The target is an anti-sigma factor antagonist from an unclassified Kitasatospora.

Target sequence: MSDTPGREIAAVVRETGTGPVIEVSGDLDIDQVDVLHAVFNQVLLRTPAPSVVLVDLWAVPFCDSSGLNELLRARLQAEQRGTLLALARPSRQVVRLLDVTGTDQVFEVTEGPPARSA

Starting minibinder: SRRLRRLYERLEREMFRRFLRYFREDNGGDDSEEEVAAAYAAFKRILFPREEYFDEILLHVLERRFRRA

A model of the two together, with the target as the first chain:
């Protein structure tokens, strides 16, 4: 099939100077949770544990509570390893979801990966 | 416990107030109480496809507040 509707992959890992960046695309909902969970495990269980992992939400227009719960689970997993998991570039809808649920107090949120000088 | 139940109720009221602020920003602020209630019910149904997800999210918020205090 030349027109690939795409694998169900919603997350791609990019290595940067600050560490791994998980680039998520599509709706963060029940259809994405298993794929996202597997990618989080790939990154968060590394030896040595990364100091910082960014979850880049630039391409995520919608998140529901199943997606939010997976992000929360990943944060807890990261914390257990001493990894800072931060959310980058959330859309307006995602920002409102975090605010409405009070989970904006749970996550570090940033504008994007910091630039590397080296 | 009664203390946990009261905290849960406070967090849900905060959620409604924040929802209402966004709803009014988007809709101009002259909707009836019935329209607001229906919109809030729809918001919760769309964003919380399973009721236990709300409780799971609240547990994370409570855990974070306790650890930061």
């Amino acid at each position: 099939m030349s027109d690939t509707p795409g694998r169900e992959i919603a997350a791609v890992v990019r290595e940067t100077g600050t560490g791994p960046v998980i680039e998520v695309s599509g709706d963060l909902d029940i259809d994405q949770v298993d794929v996202l969970h597997a990618v989080f495990n790939q990154v968060l269980l590394r030896t040595p544990a990364p100091s910082v992992v960014l979850v880049d939400l630039w391409a995520v227009p919608f998140c529901d509570s199943s997606g939010l719960n997976e992000l929360l689970r990943a944060r807890l997993q990261a914390e257990q390893r001493g990894t800072l998991l931060a959310l980058a570039r959330p859309s307006r809808q995602v920002v409102r979801l975090l605010d409405v649920t009070g989970t904006d107090q749970v996550f570090e949120v940033t504008e994007g990966p910091p630039a590397r000088s080296a | 416990s009664r203390r946990l139940r009261r905290l849960y109720e406070r967090l849900e009221r905060e959620m409604f107030r924040r929802f209402l602020r966004y709803f009014r920003e988007d809709n101009g602020g002259d909707d009836s109480e019935e329209e607001v209630a229906a919109a809030y019910a729809a918001f919760k149904r769309i964003l919380f496809p399973r009721e236990e997800y709300f409780d799971e999210i609240l547990l994370h918020v409570l855990e974070r507040r306790f650890r930061r205090a």

All structures and binding outcomes described here came from a model, and none was measured.

## Design 1: D26W and R65V

In the starting binder, the first baseline, D26 on helix 1 formed salt bridges with target R92 and R96, while R65 on helix 3 only grazed target Q105. Replacing them with tryptophan and valine was predicted to be very harmful. The model could not place the binder with confidence. Losing an acid beside two arginines is a plausible cause, although the valine may have contributed.

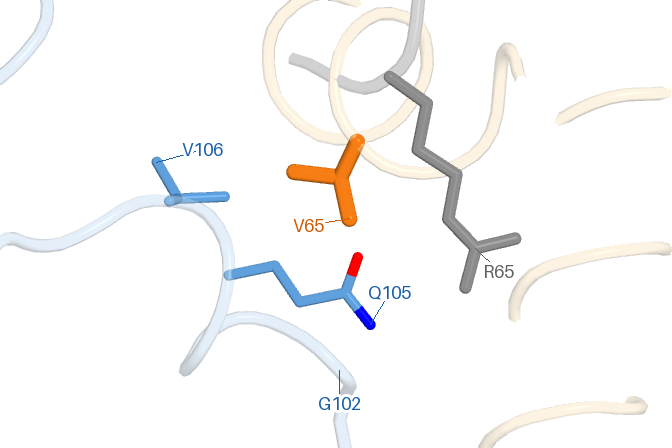
R65V near target G102, Q105 and V106, with the old side chain in gray, the new one in orange and target residues in blue. Throughout, dashed lines are the polar contacts of just the one model drawn; only those that persist from model to model count as bonds in the text.

## Design 2: E25R and E56D

Binder E25, on helix 1, paired with target R96, and E56, on helix 3, hydrogen-bonded to target N69. With E25R and E56D, the design was less likely to bind than the baseline, by the model. No reliable pose emerged. An arginine at 25 would face another positive charge, probably turning attraction into repulsion, though the shorter acid at 56 could also have mattered.

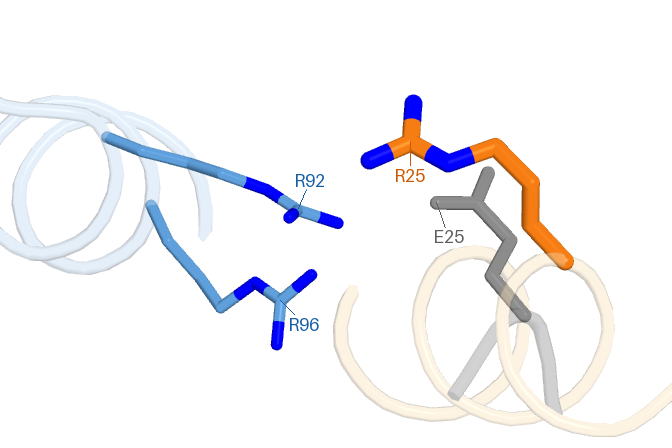
E25R beside target R92 and R96.

## Design 3: E12R and A41R

Neither E12 on helix 1 nor A41 on helix 2 touched the target consistently. Changing both to arginine gave a design far inferior by the score, with an uncertain pose. Lost contacts cannot explain this. The extra positive charge may have disturbed an already arginine-rich binder.

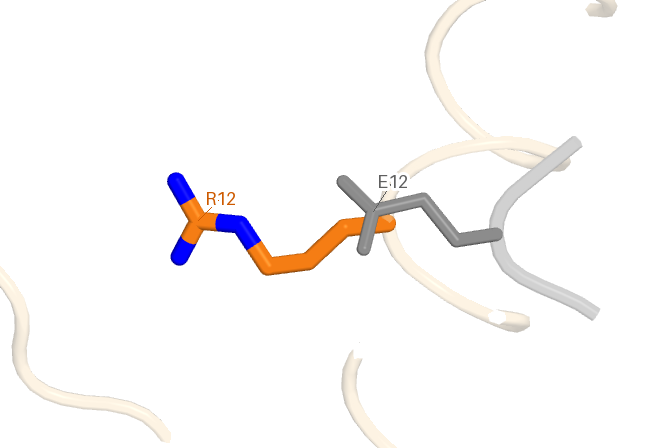
E12R, with no target residue close enough to draw.

## Design 4: L47I and E51P

L47, on binder helix 2, packed against target F62 and D64 and hydrogen-bonded through its backbone to target S65. E51, on helix 3, had no steady contact. Together, L47I and E51P were predicted to stabilize the complex, and this design became the baseline.

I47 kept the backbone bonds and the F62 contact but traded target D64 for L97, while binder P49 took up packing on D64. P51 still had no steady contact. Isoleucine may fit the nonpolar F62 and L97 better, and proline may stiffen the start of helix 3, but neither substitution was tested alone.

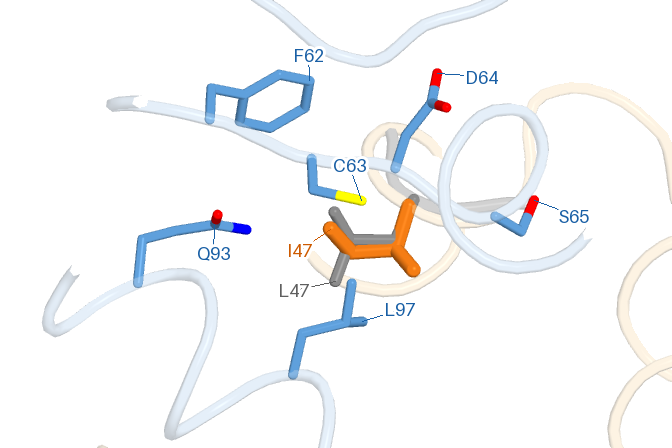
L47I among target F62, D64, S65 and L97.

## Design 5: F19M and I47N

F19M replaced a helix 1 residue that just brushed target V100, and I47N replaced the isoleucine resting on target F62 and L97. By the model, this design was much less likely to bind, and its placement was unclear. A polar amide is probably a poor partner for those greasy side chains, and losing the ring at 19 may have loosened the binder's own packing.

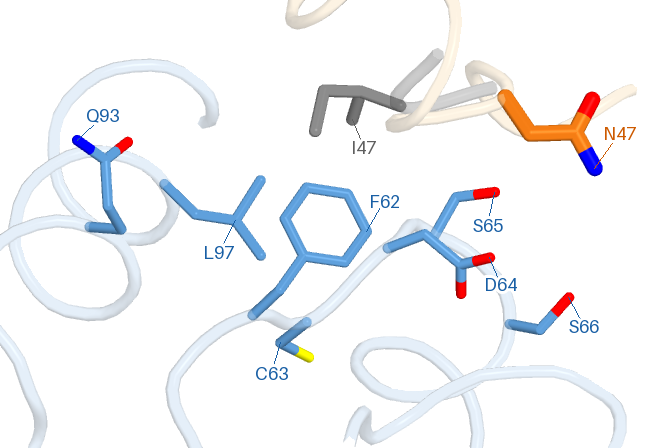
I47N near target F62, S65 and L97.

## Design 6: F48W and E56D

F48, in the binder loop after helix 2, lay against target S65, while E56 packed on and hydrogen-bonded to target N69. The pair F48W and E56D was predicted to be harmful.

D56 preserved both interactions with N69, but W48 hardly reached S65. Binder I47 lost target F62, although I57 gained target L72. The larger ring may have shifted the loop and its neighbors, an inference that does not clear D56.

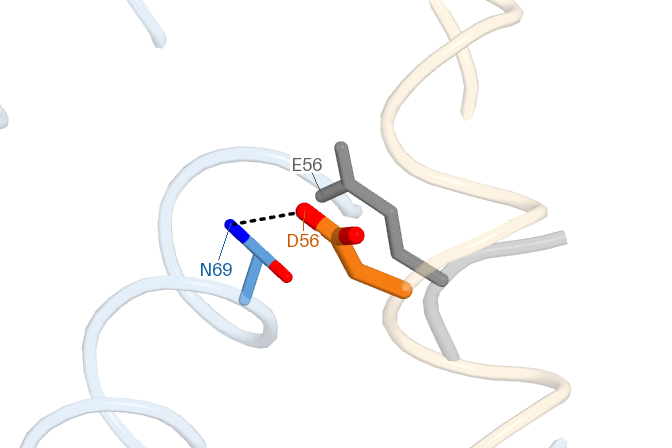
E56D next to target N69.

## Design 7: R21M and I57L

On helix 1, R21 made a salt bridge with target D99; on helix 3, I57 packed against target S65 and L68. Substituting methionine and leucine, respectively, was predicted to destabilize the complex.

M21 scarcely touched D99. L57 kept L68 but exchanged S65 for target T101, and binder V61 lost target T103. Both the missing charge pair and the altered branching at 57, which may have reseated helix 3, are possible causes.

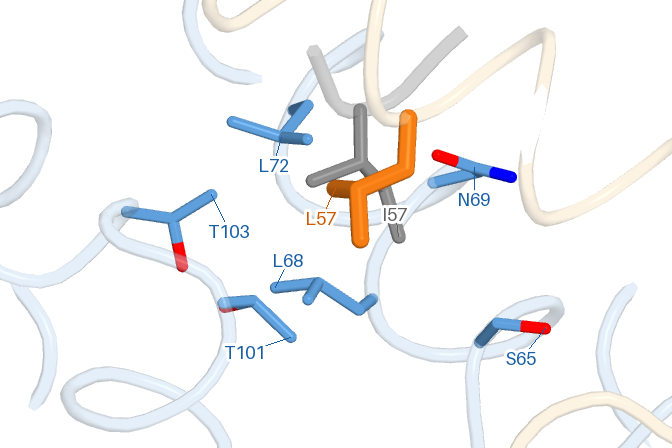
L57, introduced by I57L, near target S65, L68, L72 and T101.

## Design 8: P49Y and E56T

P49Y changed the loop proline that rested on target D64, and E56T changed the hydrogen-bond partner of target N69. The result was far inferior to the baseline by the score, and no convincing pose was found. Tyrosine gives up proline's backbone restraint, while threonine is shorter and less suited to a helix than glutamate. Either could have unsettled this region.

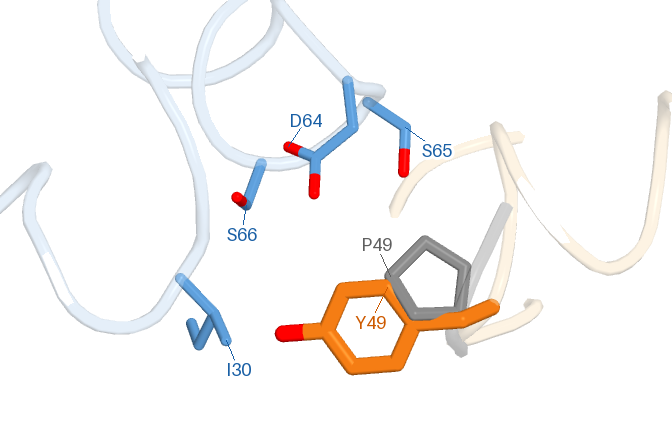
P49Y near target I30, D64, S65 and S66.

## Design 9: F19N and I47L

Binder F19, in marginal contact with target V100, became asparagine, and I47, on target F62 and L97, returned to leucine. These substitutions were predicted to destabilize the complex severely, leaving the pose unresolved. Since the starting binder had docked with leucine at 47, suspicion falls more on F19N. That ring may support the fold despite contributing little direct contact.

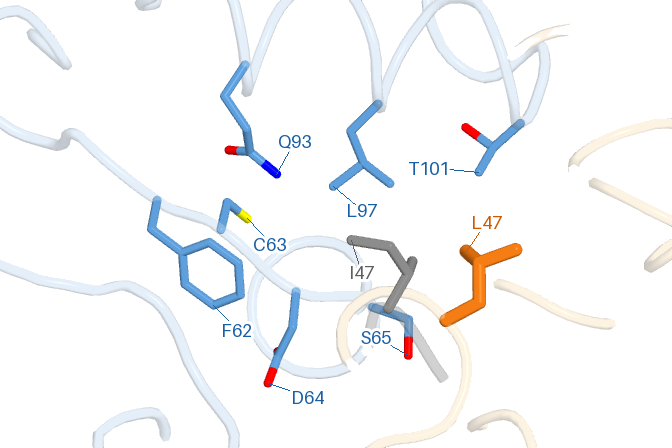
I47L among target F62, D64, S65 and L97.

## Design 10: E25Y and F43N

E25 supplied a salt bridge to target R96, and F43, on helix 2, packed on target V100. Introducing E25Y and F43N made binding much less likely, by the model. There was no trustworthy pose to inspect. The design removed a complementary charge and put a polar group by a nonpolar patch, and either could account for the decline.

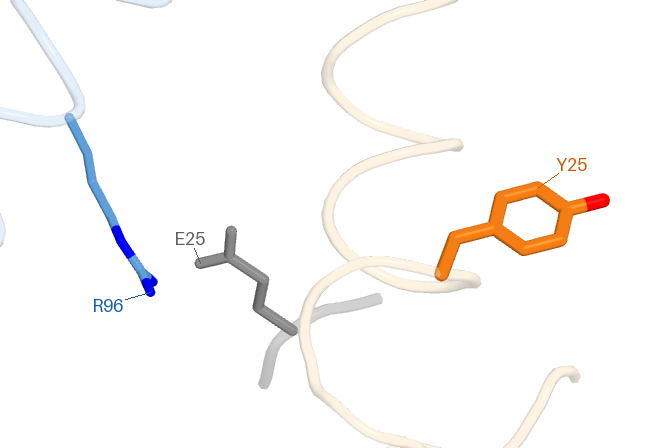
E25Y beside target R96, with the variant laid onto the earlier design's pose.

## Design 11: Y22E and H60V

Y22, on helix 1, packed across target R96, D99 and V100 and hydrogen-bonded to D99. H60, on helix 3, lay on target L72. Y22E with H60V was predicted to be strongly harmful, and the model did not settle on a pose. Glutamate would remove a broad ring and bring negative charge close to D99, while valine might fall short of L72.

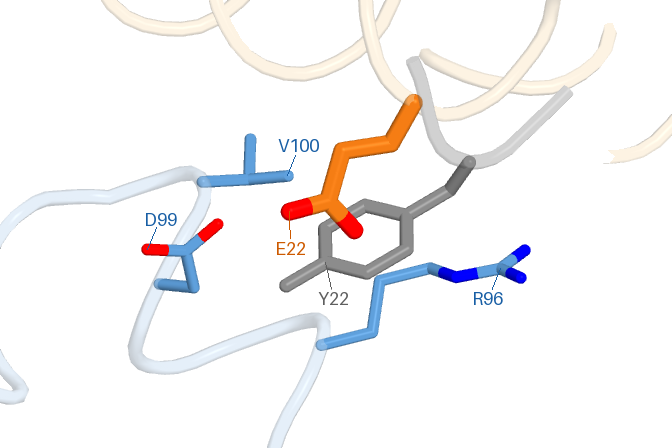
Y22E near target R96, D99 and V100.

## Design 12: Y22H and R65K

Here binder Y22, spanning target R96, D99 and V100, became histidine, and R65, lightly touching target Q105, became lysine. The pair was predicted to be harmless but no real gain, so the baseline stayed.

H22 hydrogen-bonded to both R96 and D99 and packed on R96, giving up the packing on D99 and V100. K65 made no steady contact. The added hydrogen bond may have offset the smaller ring.

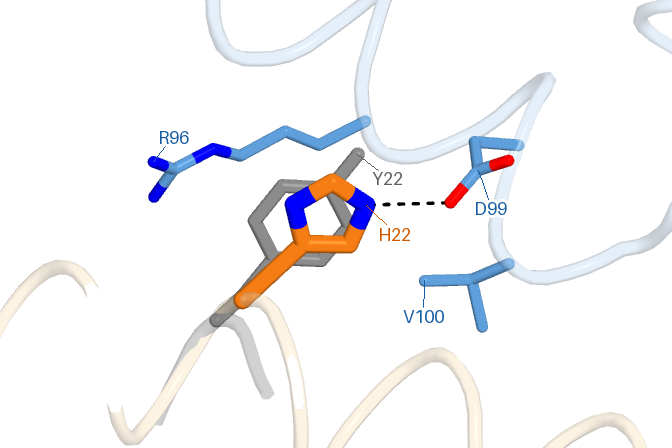
Y22H alongside target R96, D99 and V100.

## Design 13: Y53R and H60Y

On helix 3, Y53 packed against target S65 and S66 and made a backbone hydrogen bond to target N69, while H60 covered target L72. With Y53R and H60Y, the design was inferior by the score.

R53 only skimmed target I30, S65, S66 and N69, whereas Y60 stayed on L72. Binder R64 gained a salt bridge with target E79 but lost its contacts with target Q105 and V106. A flexible arginine probably covers the small serines less well than a flat ring.

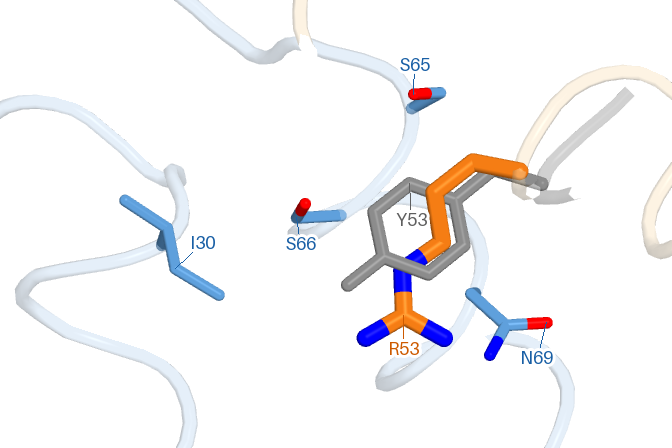
Y53R near target I30, S65, S66 and N69.

## Design 14: D26Q and Y53F

D26Q neutralized a binder acid paired with target R96, and Y53F removed the hydroxyl from the ring lying on target S65 and S66. The model judged this design far less likely to bind and gave no dependable pose. Glutamine cannot form a salt bridge, which may be the reason, but the hydroxyl could also matter beside polar serines.

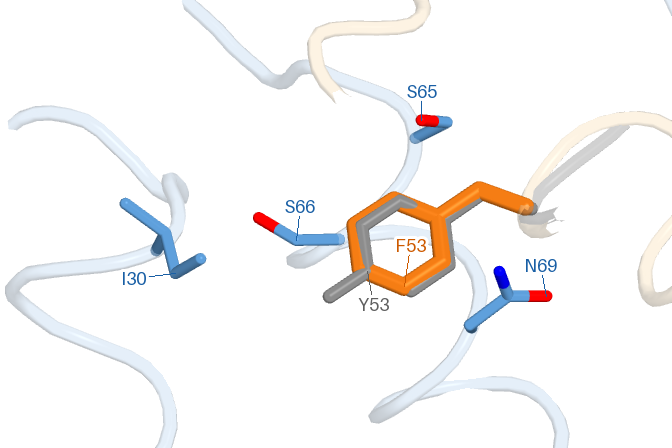
Y53F by target I30, S65, S66 and N69.

## Design 15: D26N and V61I

Binder D26, the partner of target R96, became asparagine, and V61, packed against target G102 and T103 from helix 3, became isoleucine. A large destabilization of the complex was predicted, with the pose again in doubt. Asparagine keeps roughly the shape of aspartate, so charge may be what counts at 26. The added carbon at 61 could also have crowded the target.

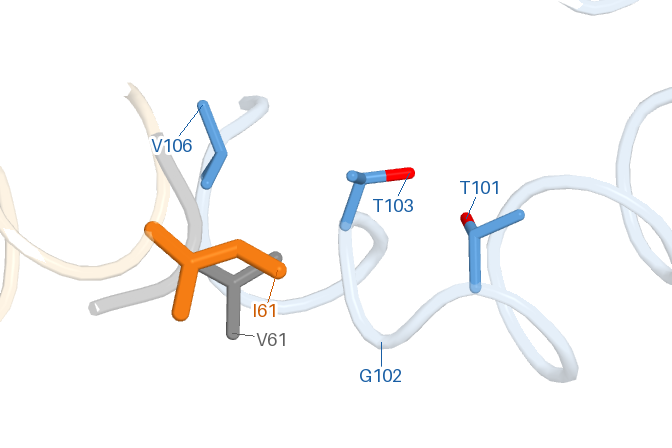
V61I near target T101, G102, T103 and V106.

## Design 16: Y22F and F43L

Binder Y22 and F43 both packed on target V100, with Y22 also hydrogen-bonding to target D99. Y22F plus F43L was predicted to be very harmful, and the binder could not be positioned reliably. Phenylalanine cannot make the side-chain hydrogen bond that tyrosine and histidine offered, and leucine may cover V100 less fully. Even conservative substitutions can be costly when they meet at one patch.

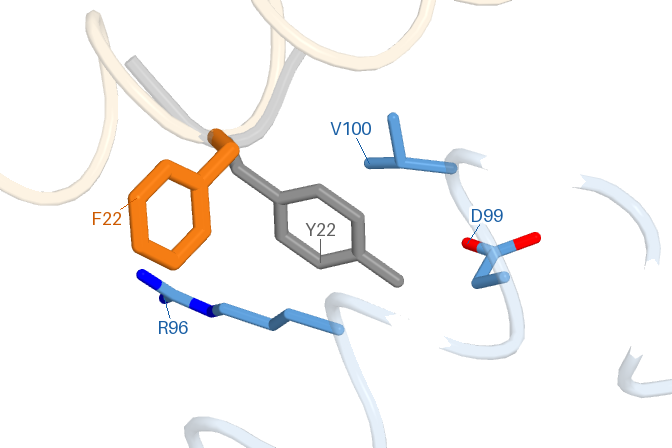
Y22F near target R96, D99 and V100, with the variant superimposed on the earlier design's pose.

## Design 17: F43M and R64Q

F43 rested on target V100, while R64, on helix 3, hydrogen-bonded to the backbone of target Q105 and packed on target V106. After F43M and R64Q, binding was less likely, by the model.

M43 made only glancing contact with V100. Q64 kept V106 but lost the hydrogen bond, and binder R21 lost its salt bridge with target D99. The rigid ring and the long arginine may each have helped hold the binder in place.

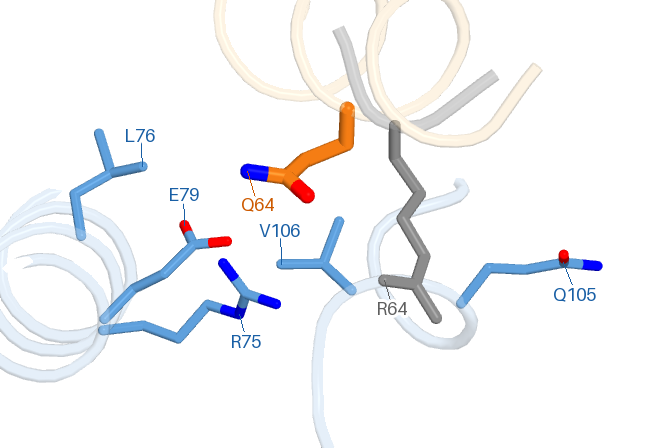
R64Q near target R75, E79, Q105 and V106.

## Design 18: V36I and F54L

Neither V36 on helix 2 nor F54 on helix 3 had a steady target contact. The design carrying V36I and F54L was far superior by the score and became the new baseline.

The new residues made no steady target contacts either, so direct interactions do not explain the gain. Better packing among the binder's helices is one possibility, and the credit cannot be divided between the two.

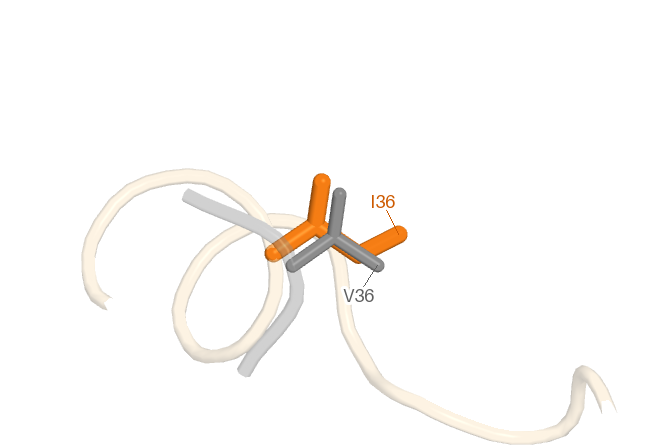
V36I, with no target residue near enough to be shown.

## Design 19: E9R and A41R

E9 on helix 1 and A41 on helix 2 lacked lasting contact with the target. Turning both into arginine was predicted to be harmful relative to the new baseline. Neither arginine gained a steady contact, leaving the cause unclear. As in design 3, added positive charge or the shared A41R may have been responsible.

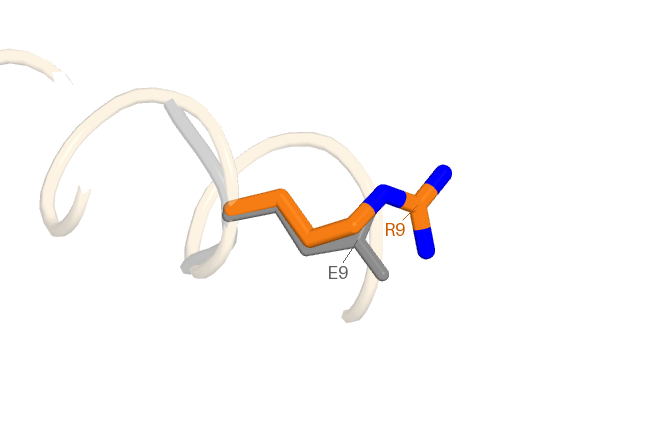
E9R, with no target residue within drawing range.

## The resulting binder

Design 18 was the best overall, carrying L47I, E51P, V36I and F54L. By the model, it was far more likely to bind than the starting binder, and its interface was predicted with confidence.

Final sequence: SRRLRRLYERLEREMFRRFLRYFREDNGGDDSEEEIAAAYAAFKRIIFPRPEYLDEILLHVLERRFRRA

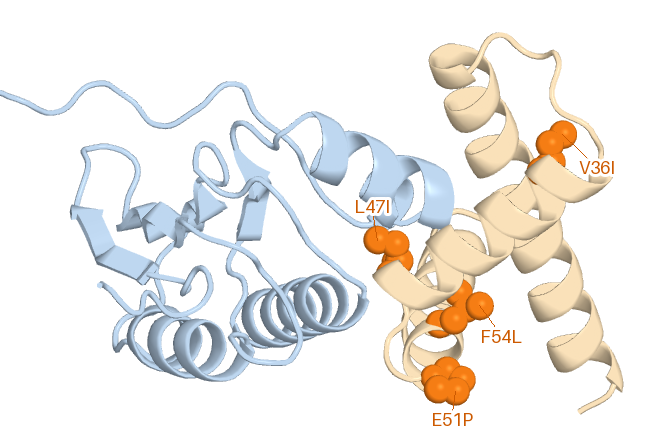
The final complex, with the target in pale blue, the binder in pale orange and side chains that differ from the start as orange spheres.

## What this target wants

The predictions favor a nonpolar center bordered by matched charges, though paired substitutions make each single-position preference an inference. On helix 1, they favor acids at 25 and 26 facing target R96 and R92, arginines at 18 and 21 facing target D99, and a hydrogen-bonding ring, tyrosine or histidine, at 22. Binder M15 and F43 cover target V100.

On helix 2 and the following loop, the predictions favor isoleucine at 47 against target F62 and L97, with its backbone bonded to target S65, supported by binder I46, F48 and P49. Along helix 3, they favor Y53 over target S65 and S66, E56 at target N69, I57 on target L68 and L72, a ring at 60 on L72, compact V61 by target G102 and T103, and R64 against target V106.

The model disfavored designs that removed the helix 1 salt bridges, put polar residues at 43 or 47, replaced F19, enlarged the loop residues or added arginines away from the interface. Positions without target contact still deserve attention, since the largest predicted gain came from I36 and L54 together.